# Nanobody designs against an Elizabethkingia anophelis lipocalin

The binder covered a surface made mostly of β-strands, where acidic side chains mingled with aromatic and aliphatic ones. This surface belonged to a lipocalin family protein from Elizabethkingia anophelis, and the binder was a 119-residue nanobody (VHH). All structures and outcomes were computed, with predicted complexes and their interface scores standing in for measurements.

Target sequence (possibly one domain): MTGTWKIVKTEIVSGKDKQKVLETKIPNDCEKKSTFEYTADGKYNILQYDYFNGACNIDEQSSISYTYNSTTKKLTIKYSEAEVYEANVEQLTKNKLQALGEYDGDYDKDGTKDYERIYLER

Starting nanobody: QVQLVESGGGLVQPGGSLRLSCAASGSRVFFLRMGWYRQAPGEQRESVASMRRFGGTNYADSVKGRFTISRDNAKNTVALQMNSLKPEDTAVYYCHARRGRGPTKRDYWGQGTQVTVSS

Co-folded model of the target and the binder:
Amino acid sequence: MTGTWKIVKTEIVSGKDKQKVLETKIPNDCEKKSTFEYTADGKYNILQYDYFNGACNIDEQSSISYTYNSTTKKLTIKYSEAEVYEANVEQLTKNKLQALGEYDGDYDKDGTKDYERIYLER
Amino acid sequence: QVQLVESGGGLVQPGGSLRLSCAASGSRVFFLRMGWYRQAPGEQRESVASMRRFGGTNYADSVKGRFTISRDNAKNTVALQMNSLKPEDTAVYYCHARRGRGPTKRDYWGQGTQVTVSS
């Protein structure tokens, strides 16, 4: 898992079956510059870009803690004691990372929180 | 769900000042990318100021040196101090919060507060 990754696409996936793709999103030219690094000492380094009034600017730059359990495939990103992001790692190869994580929304309005599937490459 | 409520808008003369406030609920402002946008009649909504989760800021060129975004973690609010106001600052101002990463990130908006700069 350690290394620097780039998001190549994301999907919003139905919370009921975790399979039905509700929407696919591709990074814009600014978002493509973003990097997401996992270090051997347990740091998750975010350098995220996005447009601010048409100019490509740093949207987030932070270093936070992560853990990965290779038995359970559980990725945990700890923003603080009170805010944690959890994802299931569905594929991890030398150059591909695919994870299914919580999405803050109910895109299909079925009363169940949906998921995001994130595809990263290096 | 993040909910945002703006306050502090009003009518002010050119050269005057206003302080907008945004009360957040459903999440802590410390953990969100917060910002202010504005929309004048007939215009597209534009970003005025933003504050990254850990304190970095961006400002539109038209407001640099005049506007300051700040955050009060104890009150769970974000504020926009607007000084040296000009008629072209007249707009509805919206509080904005962002949660998540990449192209699936979520944006949350307040209802807006009117700022009018006129003699």

Numbering runs sequentially along each chain rather than following an antibody scheme. Swaps were made in the binder, and each design was compared with the parent sequence, the best one up to that point.

## Design 1: F31W/G100L

F31W/G100L scored about level with the starting nanobody and was not kept. In CDR3, Leu100 reached the target's Glu60, whereas glycine had only grazed Gln48. In CDR1, Trp31 retained phenylalanine's contact with target Ser80 but lost Glu83. Binder Phe54 also left target Ser62 and Ile64, so gains and losses may have cancelled.

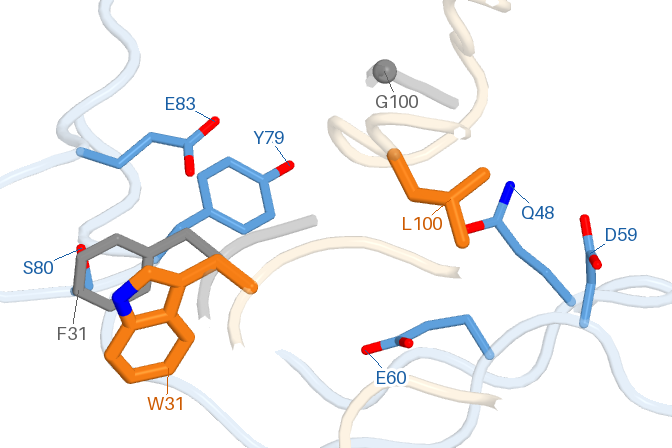
F31W/G100L near target Gln48, Glu60, Ser80 and Glu83, with old side chains gray, new ones orange and target residues blue. In every panel, a dashed line is a polar contact in that particular model; a bond that most other predictions lack is treated as absent in the text.

## Design 2: F31W/M34W/G100L

F31W/M34W/G100L was superior by the score and became the parent sequence. Only M34W separated it from design 1, yet neither methionine nor tryptophan at this CDR1 position made steady target contact. The pose shifted and binder Arg28 gained a salt bridge to target Glu102, suggesting that Trp34 acted indirectly, perhaps through loop positioning.

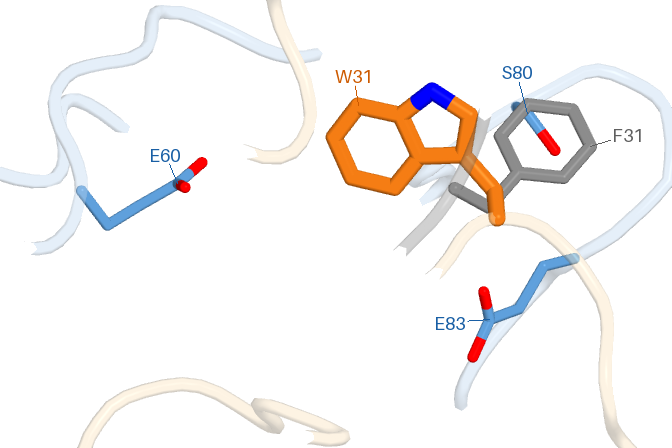
F31W with target Glu60, Ser80 and Glu83.

## Design 3: N58E/R98K/R106E

N58E/R98K/R106E was predicted to weaken binding greatly and was dropped. In the parent sequence, Asn58 in CDR2 had rested against target Phe52. In CDR3, Arg98 had bridged target Asp50 and Asp59, and Arg106 had touched Tyr103. The new complex could not be modelled reliably, leaving the cause unknown.

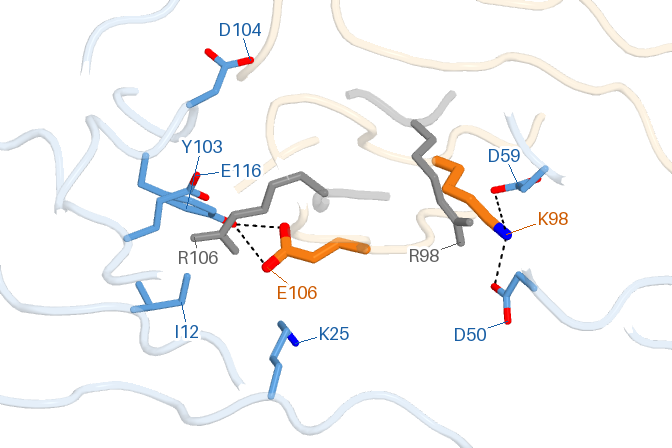
R106E and R98K with target Lys25, Asp50, Asp59 and Tyr103.

## Design 4: P103N/T104D/R106E

With P103N/T104D/R106E, the design was far inferior by the score and was discarded. Binder Pro103 had occupied a hydrophobic patch formed by target Ile7, Phe36, Ile118 and Leu120, while Thr104 had hydrogen-bonded to target Glu116. No dependable pose emerged, but asparagine plausibly suited that patch poorly, and aspartate could have repelled Glu116.

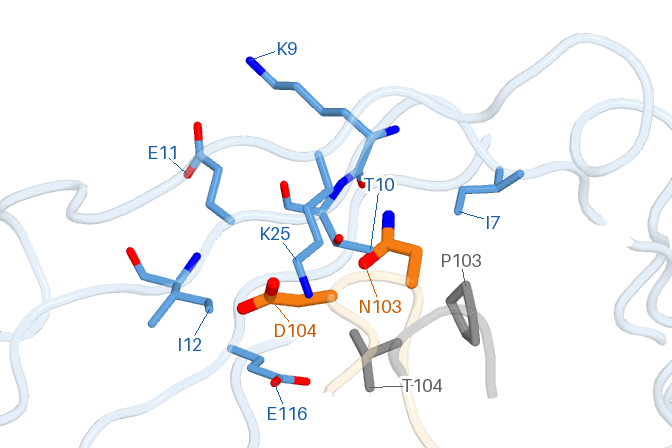
P103N and T104D, laid onto the parent's pose, with target Ile7, Thr10 and Glu116.

## Design 5: R52F/R53Q/R101P

R52F/R53Q/R101P sharply weakened predicted binding and was not kept. In CDR2, Phe52 lost arginine's hydrogen bond to the target's Ile58 backbone, and Gln53 lost the salt bridge to Glu60. In CDR3, Pro101 touched target Ile46 instead of Tyr79, Tyr85 and Glu83. Removing three positive charges beside an acidic surface was probably costly.

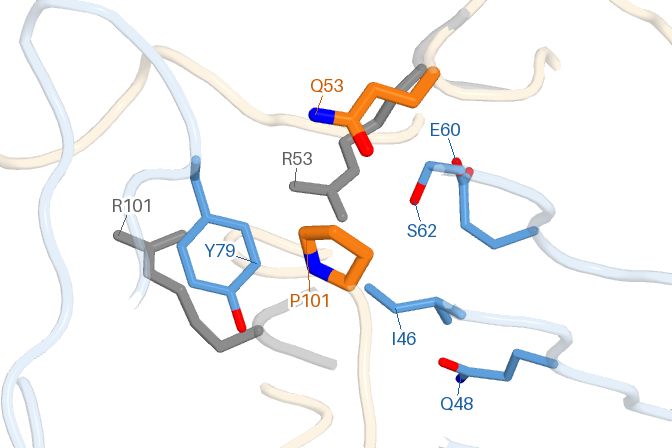
R101P and R53Q with target Ile46, Glu60 and Tyr79, the old binder laid onto the new pose.

## Design 6: S50L/R98K

S50L/R98K was inferior by the score and was set aside. Leu50 in CDR2 met target Phe52 as serine had, and Lys98 preserved both salt bridges to target Asp50 and Asp59. The visible losses lay elsewhere, including binder Arg28's bridge to target Glu102, so the swapped residues' contacts did not explain the decline.

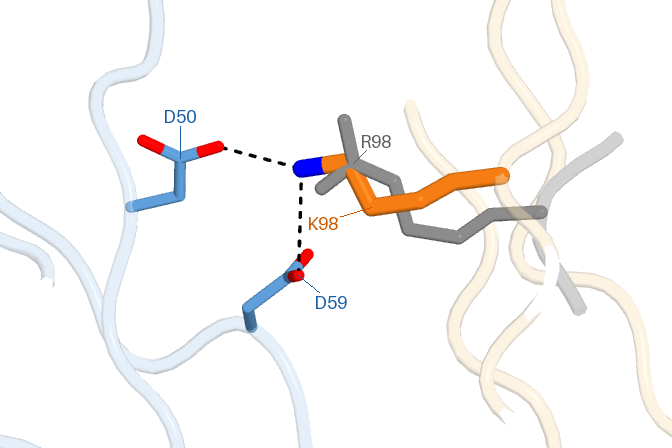
R98K with target Asp50 and Asp59.

## Design 7: S50L/F54Q

S50L/F54Q was predicted to strengthen binding and became the parent sequence. Leu50 again lay against target Phe52, a natural hydrophobic partner. In CDR2, Phe54 had leaned on target Glu60 and Ser62, whereas Gln54 only brushed Gln61 and Ser62. Glutamine may have suited this polar edge, though neither swap was tested alone. Binder Arg99 also gained a salt bridge to target Glu83.

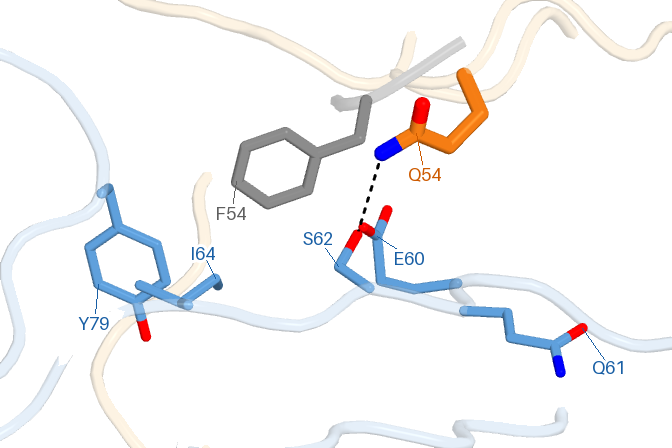
F54Q with target Glu60, Gln61 and Ser62.

## Design 8: L50S/G102F

L50S/G102F weakened predicted binding and was dropped. Ser50 still touched target Phe52. In CDR3, Gly102 had made backbone hydrogen bonds to target Tyr44 and Tyr79; phenylalanine kept the first and added contacts including Phe36 and Ile46. However, the pose shifted and binder Arg98 lost target Asp59, suggesting that the extra bulk came at a price.

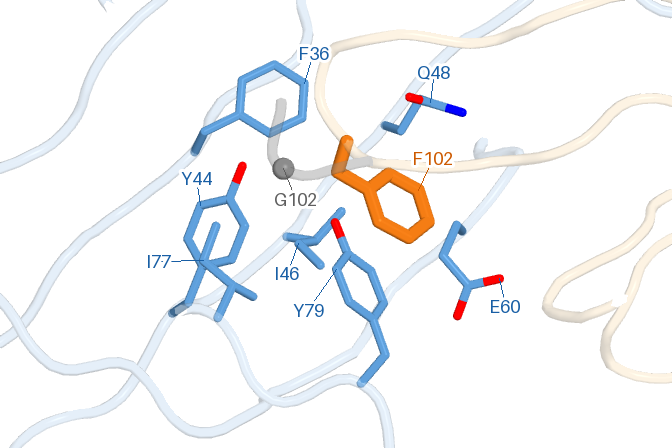
G102F with target Phe36, Tyr44, Ile46 and Tyr79.

## Design 9: W31F/Q54F/N58E

W31F/Q54F/N58E left the score essentially unchanged, and the parent sequence stayed. The restored Phe31 and Phe54 sat more firmly against target Ser80 and Ser62, respectively, and Glu58 kept asparagine's contact with target Phe52. These positions seemed tolerant, although opposing effects could have cancelled.

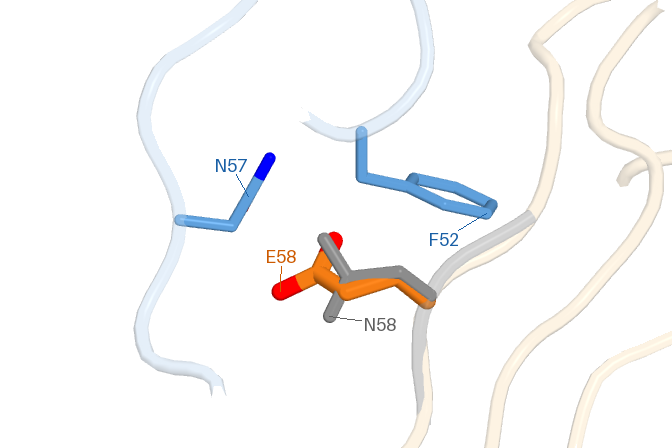
N58E with target Phe52 and Asn57.

## Design 10: L50S/R99D/L100S

By the score, L50S/R99D/L100S was inferior, and it was discarded. Arg99 in CDR3 had bridged target Glu83 and Asp104, but aspartate found no steady partner, as expected between like charges. In a shifted pose, Ser100 traded leucine's contacts with target Glu60 and Tyr79 for hydrogen bonds to Gln48 and Asp59, which apparently did not compensate. Ser50 stayed beside target Phe52.

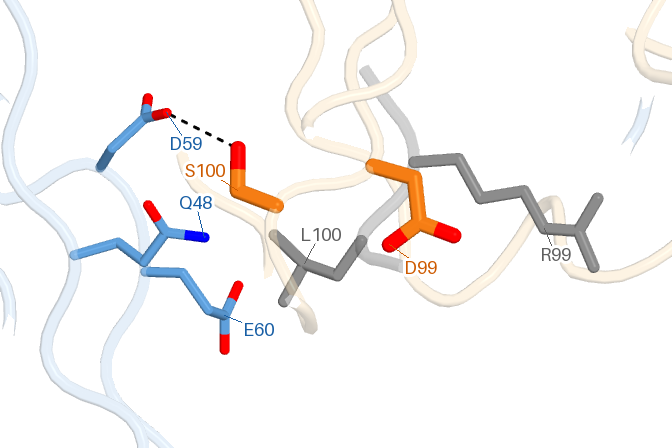
L100S and R99D with target Gln48, Asp59 and Glu60, the old binder laid onto the new pose.

## Design 11: W31F/R98K

W31F/R98K was predicted to weaken binding greatly and was not kept. Phe31 lost tryptophan's faint contacts with target Ser80 and Glu83, Lys98 retained both salt bridges, and binder Pro103 lost a backbone hydrogen bond to target Gln48. These modest changes did not account for so large a drop.

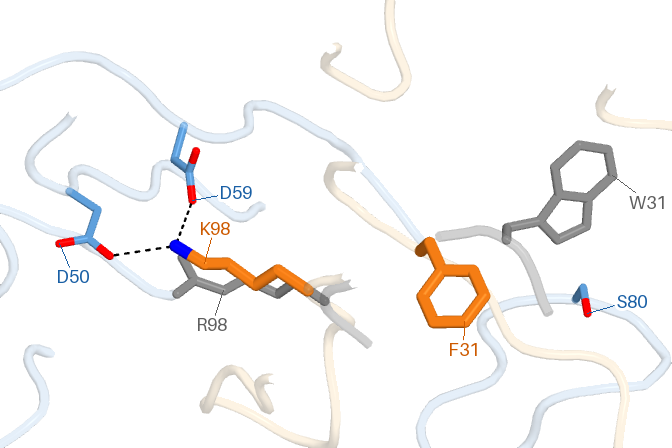
R98K and W31F with target Asp50, Asp59 and Ser80.

## Design 12: T104S/R106E

T104S/R106E made no clear difference to predicted binding and was not carried forward. Ser104 lost threonine's contacts with target Thr10 and Ile118 but kept the hydrogen bond to Glu116, suggesting that the hydroxyl mattered more than the methyl. Glu106 stayed against target Tyr103, despite bringing a like charge near Asp104.

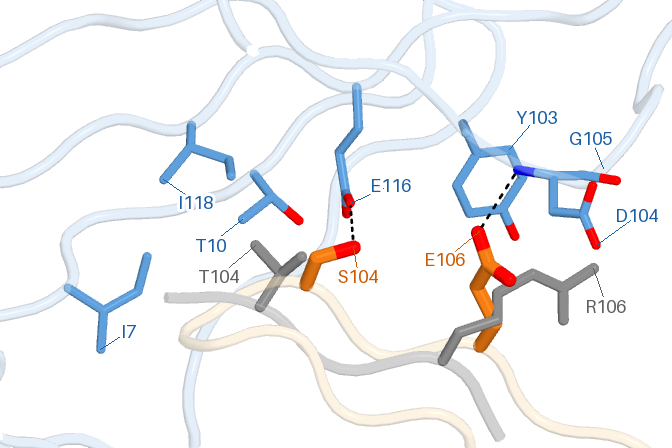
T104S and R106E with target Thr10, Tyr103, Asp104 and Glu116.

## Design 13: G102Y/T104N

The G102Y/T104N design was far inferior by the score and was dropped. Tyr102 touched target Tyr44 but lost glycine's backbone hydrogen bonds to Tyr44 and Tyr79. Asn104 still bonded to target Glu116, while losing Ile118. The bulky ring may have disturbed the loop's fit, though the swaps were not separated.

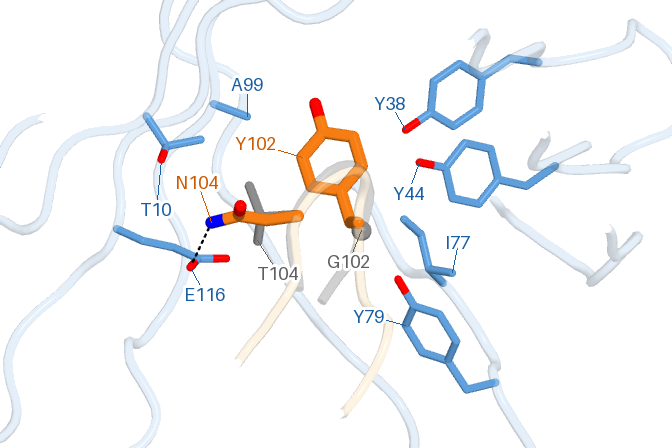
G102Y and T104N with target Thr10, Tyr44, Tyr79 and Glu116.

## Design 14: L100D/G102E/P103Y

L100D/G102E/P103Y sharply weakened predicted binding and was discarded. Asp100 replaced leucine's contacts with a likely repulsion from target Asp59, and Glu102 exchanged glycine's backbone hydrogen bonds for one to target Gln48. Tyr103 occupied the hydrophobic patch and bonded to target Tyr38 and Tyr44, but this apparently could not offset the added negative charge.

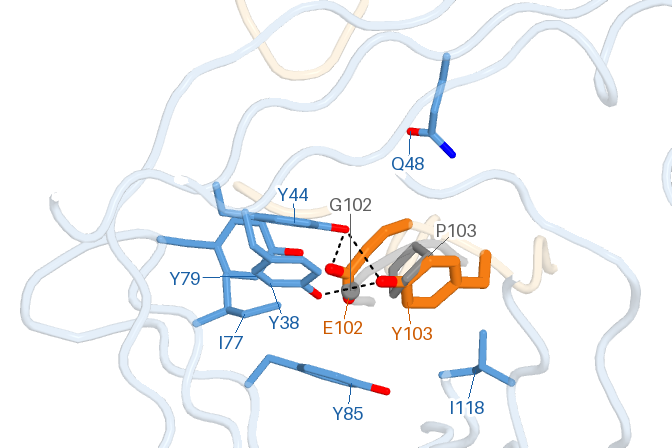
P103Y and G102E with target Tyr38, Tyr44, Gln48 and Ile118.

## Design 15: F30N/R52N

F30N/R52N proved inferior by the score and was set aside. Asn30 in CDR1 lost phenylalanine's slight contact with target Glu83. Asn52, shorter than arginine and uncharged, missed the target's Ile58 backbone and scarcely reached Asp59, which was probably the greater loss.

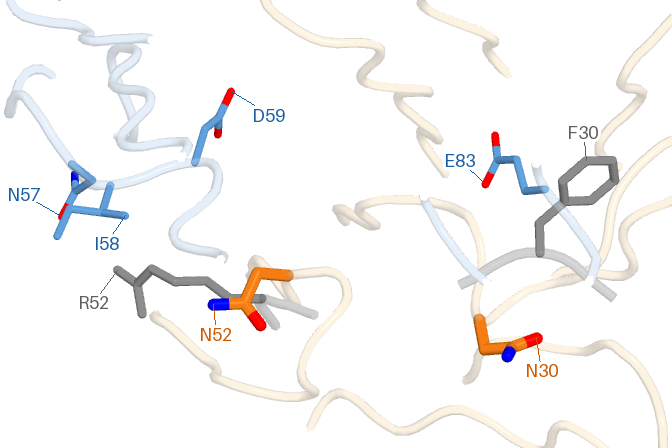
R52N and F30N with target Ile58, Asp59 and Glu83.

## Design 16: R53K/R101G

With R53K/R101G, the score was comparable and the parent sequence stayed. Lys53 kept arginine's contact with target Glu60 and added a salt bridge. Gly101 gave up target Tyr85 and Glu102, but in a shifted pose its backbone bonded to Tyr44, Gln48 and Tyr79, perhaps making up for the missing side chain.

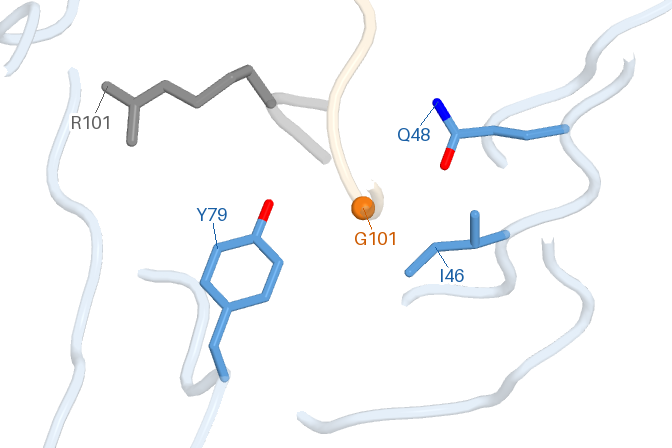
R101G with target Ile46, Gln48 and Tyr79, the old binder laid onto the new pose.

## Design 17: N58E/R98K/R106E

On this background, N58E/R98K/R106E was predicted to strengthen binding and became the parent sequence. Glu58 stayed against target Phe52, and Lys98 bridged Asp50 and Asp59. Glu106 retained target Tyr103 but lost arginine's hydrogen bonds and lay near the like-charged Glu116. The gain may have come from CDR1, where Ser27 and Arg28 newly engaged target Asp104 and Arg28 bridged Glu83. Design 3 had differed only in lacking S50L/F54Q, so the outcome depended strongly on context.

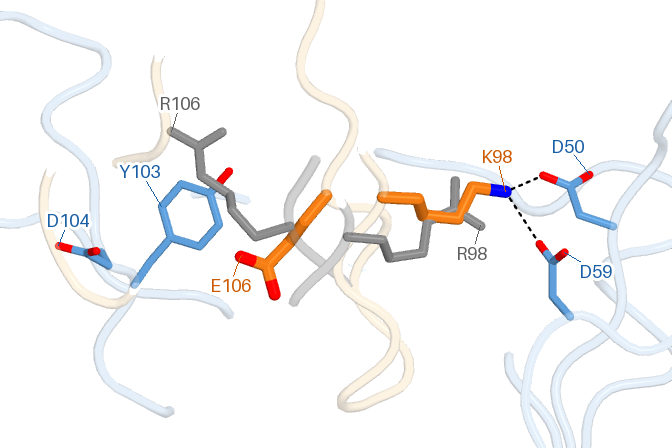
R98K and R106E with target Asp50, Asp59, Tyr103 and Asp104.

## Design 18: L50M/R52Y/P103F

L50M/R52Y/P103F was far inferior by the score and was not kept. Met50 preserved the contact with target Phe52, and Phe103 met the same hydrophobic patch as proline. Binder Tyr52 touched target Asp59 but lost the Ile58 backbone bond. The pose shifted, perhaps because of that loss or because the loop lacked proline's rigidity.

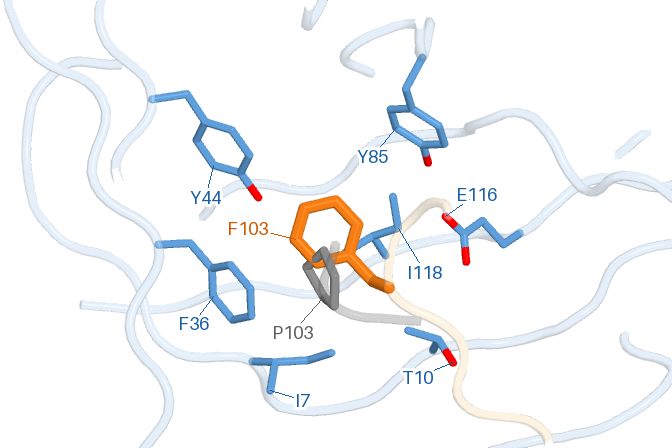
P103F with target Ile7, Phe36, Glu116 and Ile118.

## The resulting nanobody

Design 17 was the best overall, far superior to the start by the score and with a confidently predicted interface. It carried F31W/M34W/S50L/F54Q/N58E/R98K/G100L/R106E.

Final sequence: QVQLVESGGGLVQPGGSLRLSCAASGSRVFWLRWGWYRQAPGEQRESVALMRRQGGTEYADSVKGRFTISRDNAKNTVALQMNSLKPEDTAVYYCHAKRLRGPTKEDYWGQGTQVTVSS

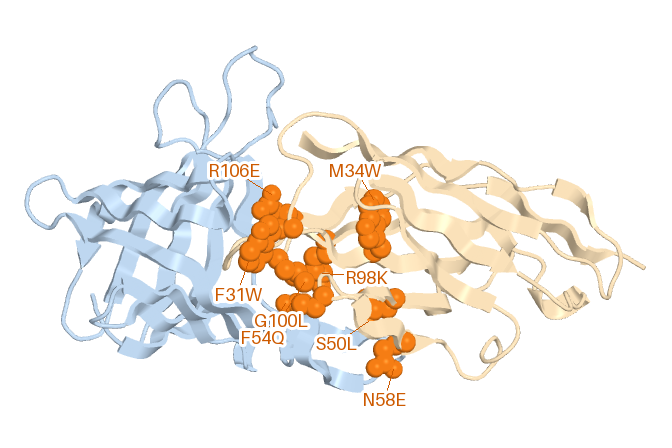
The final complex, target pale blue and binder pale orange, with side chains that differ from the start as orange spheres.

## What the target wants from a binder

The predictions favored positive side chains facing the target's acidic strands: binder Arg33 at Asp59, arginine or lysine at 53 for Glu60, and Arg52 reaching the Ile58 backbone. Either basic residue at 98 bridged Asp50 and Asp59, although lysine's outcome depended on the accompanying swaps. Binder Lys105, never varied, paired with target Glu31.

In CDR3, they favored Leu100 against target Glu60, a compact Gly102 with its backbone free to hydrogen-bond, Pro103 on the Ile7/Phe36/Ile118/Leu120 patch, and a small hydroxyl side chain at 104 for Glu116. The best design also placed Leu50 against target Phe52 and carried Trp34, which seemed to help without direct contact.

Designs fared poorly when they replaced Arg52, Gly102 or Pro103, or put aspartate at 99, 100 or 104, whereas glutamate could be accommodated at 58 and 106. Because swaps came in groups, these preferences remained inferences, and extra contacts alone did not ensure stronger predicted binding.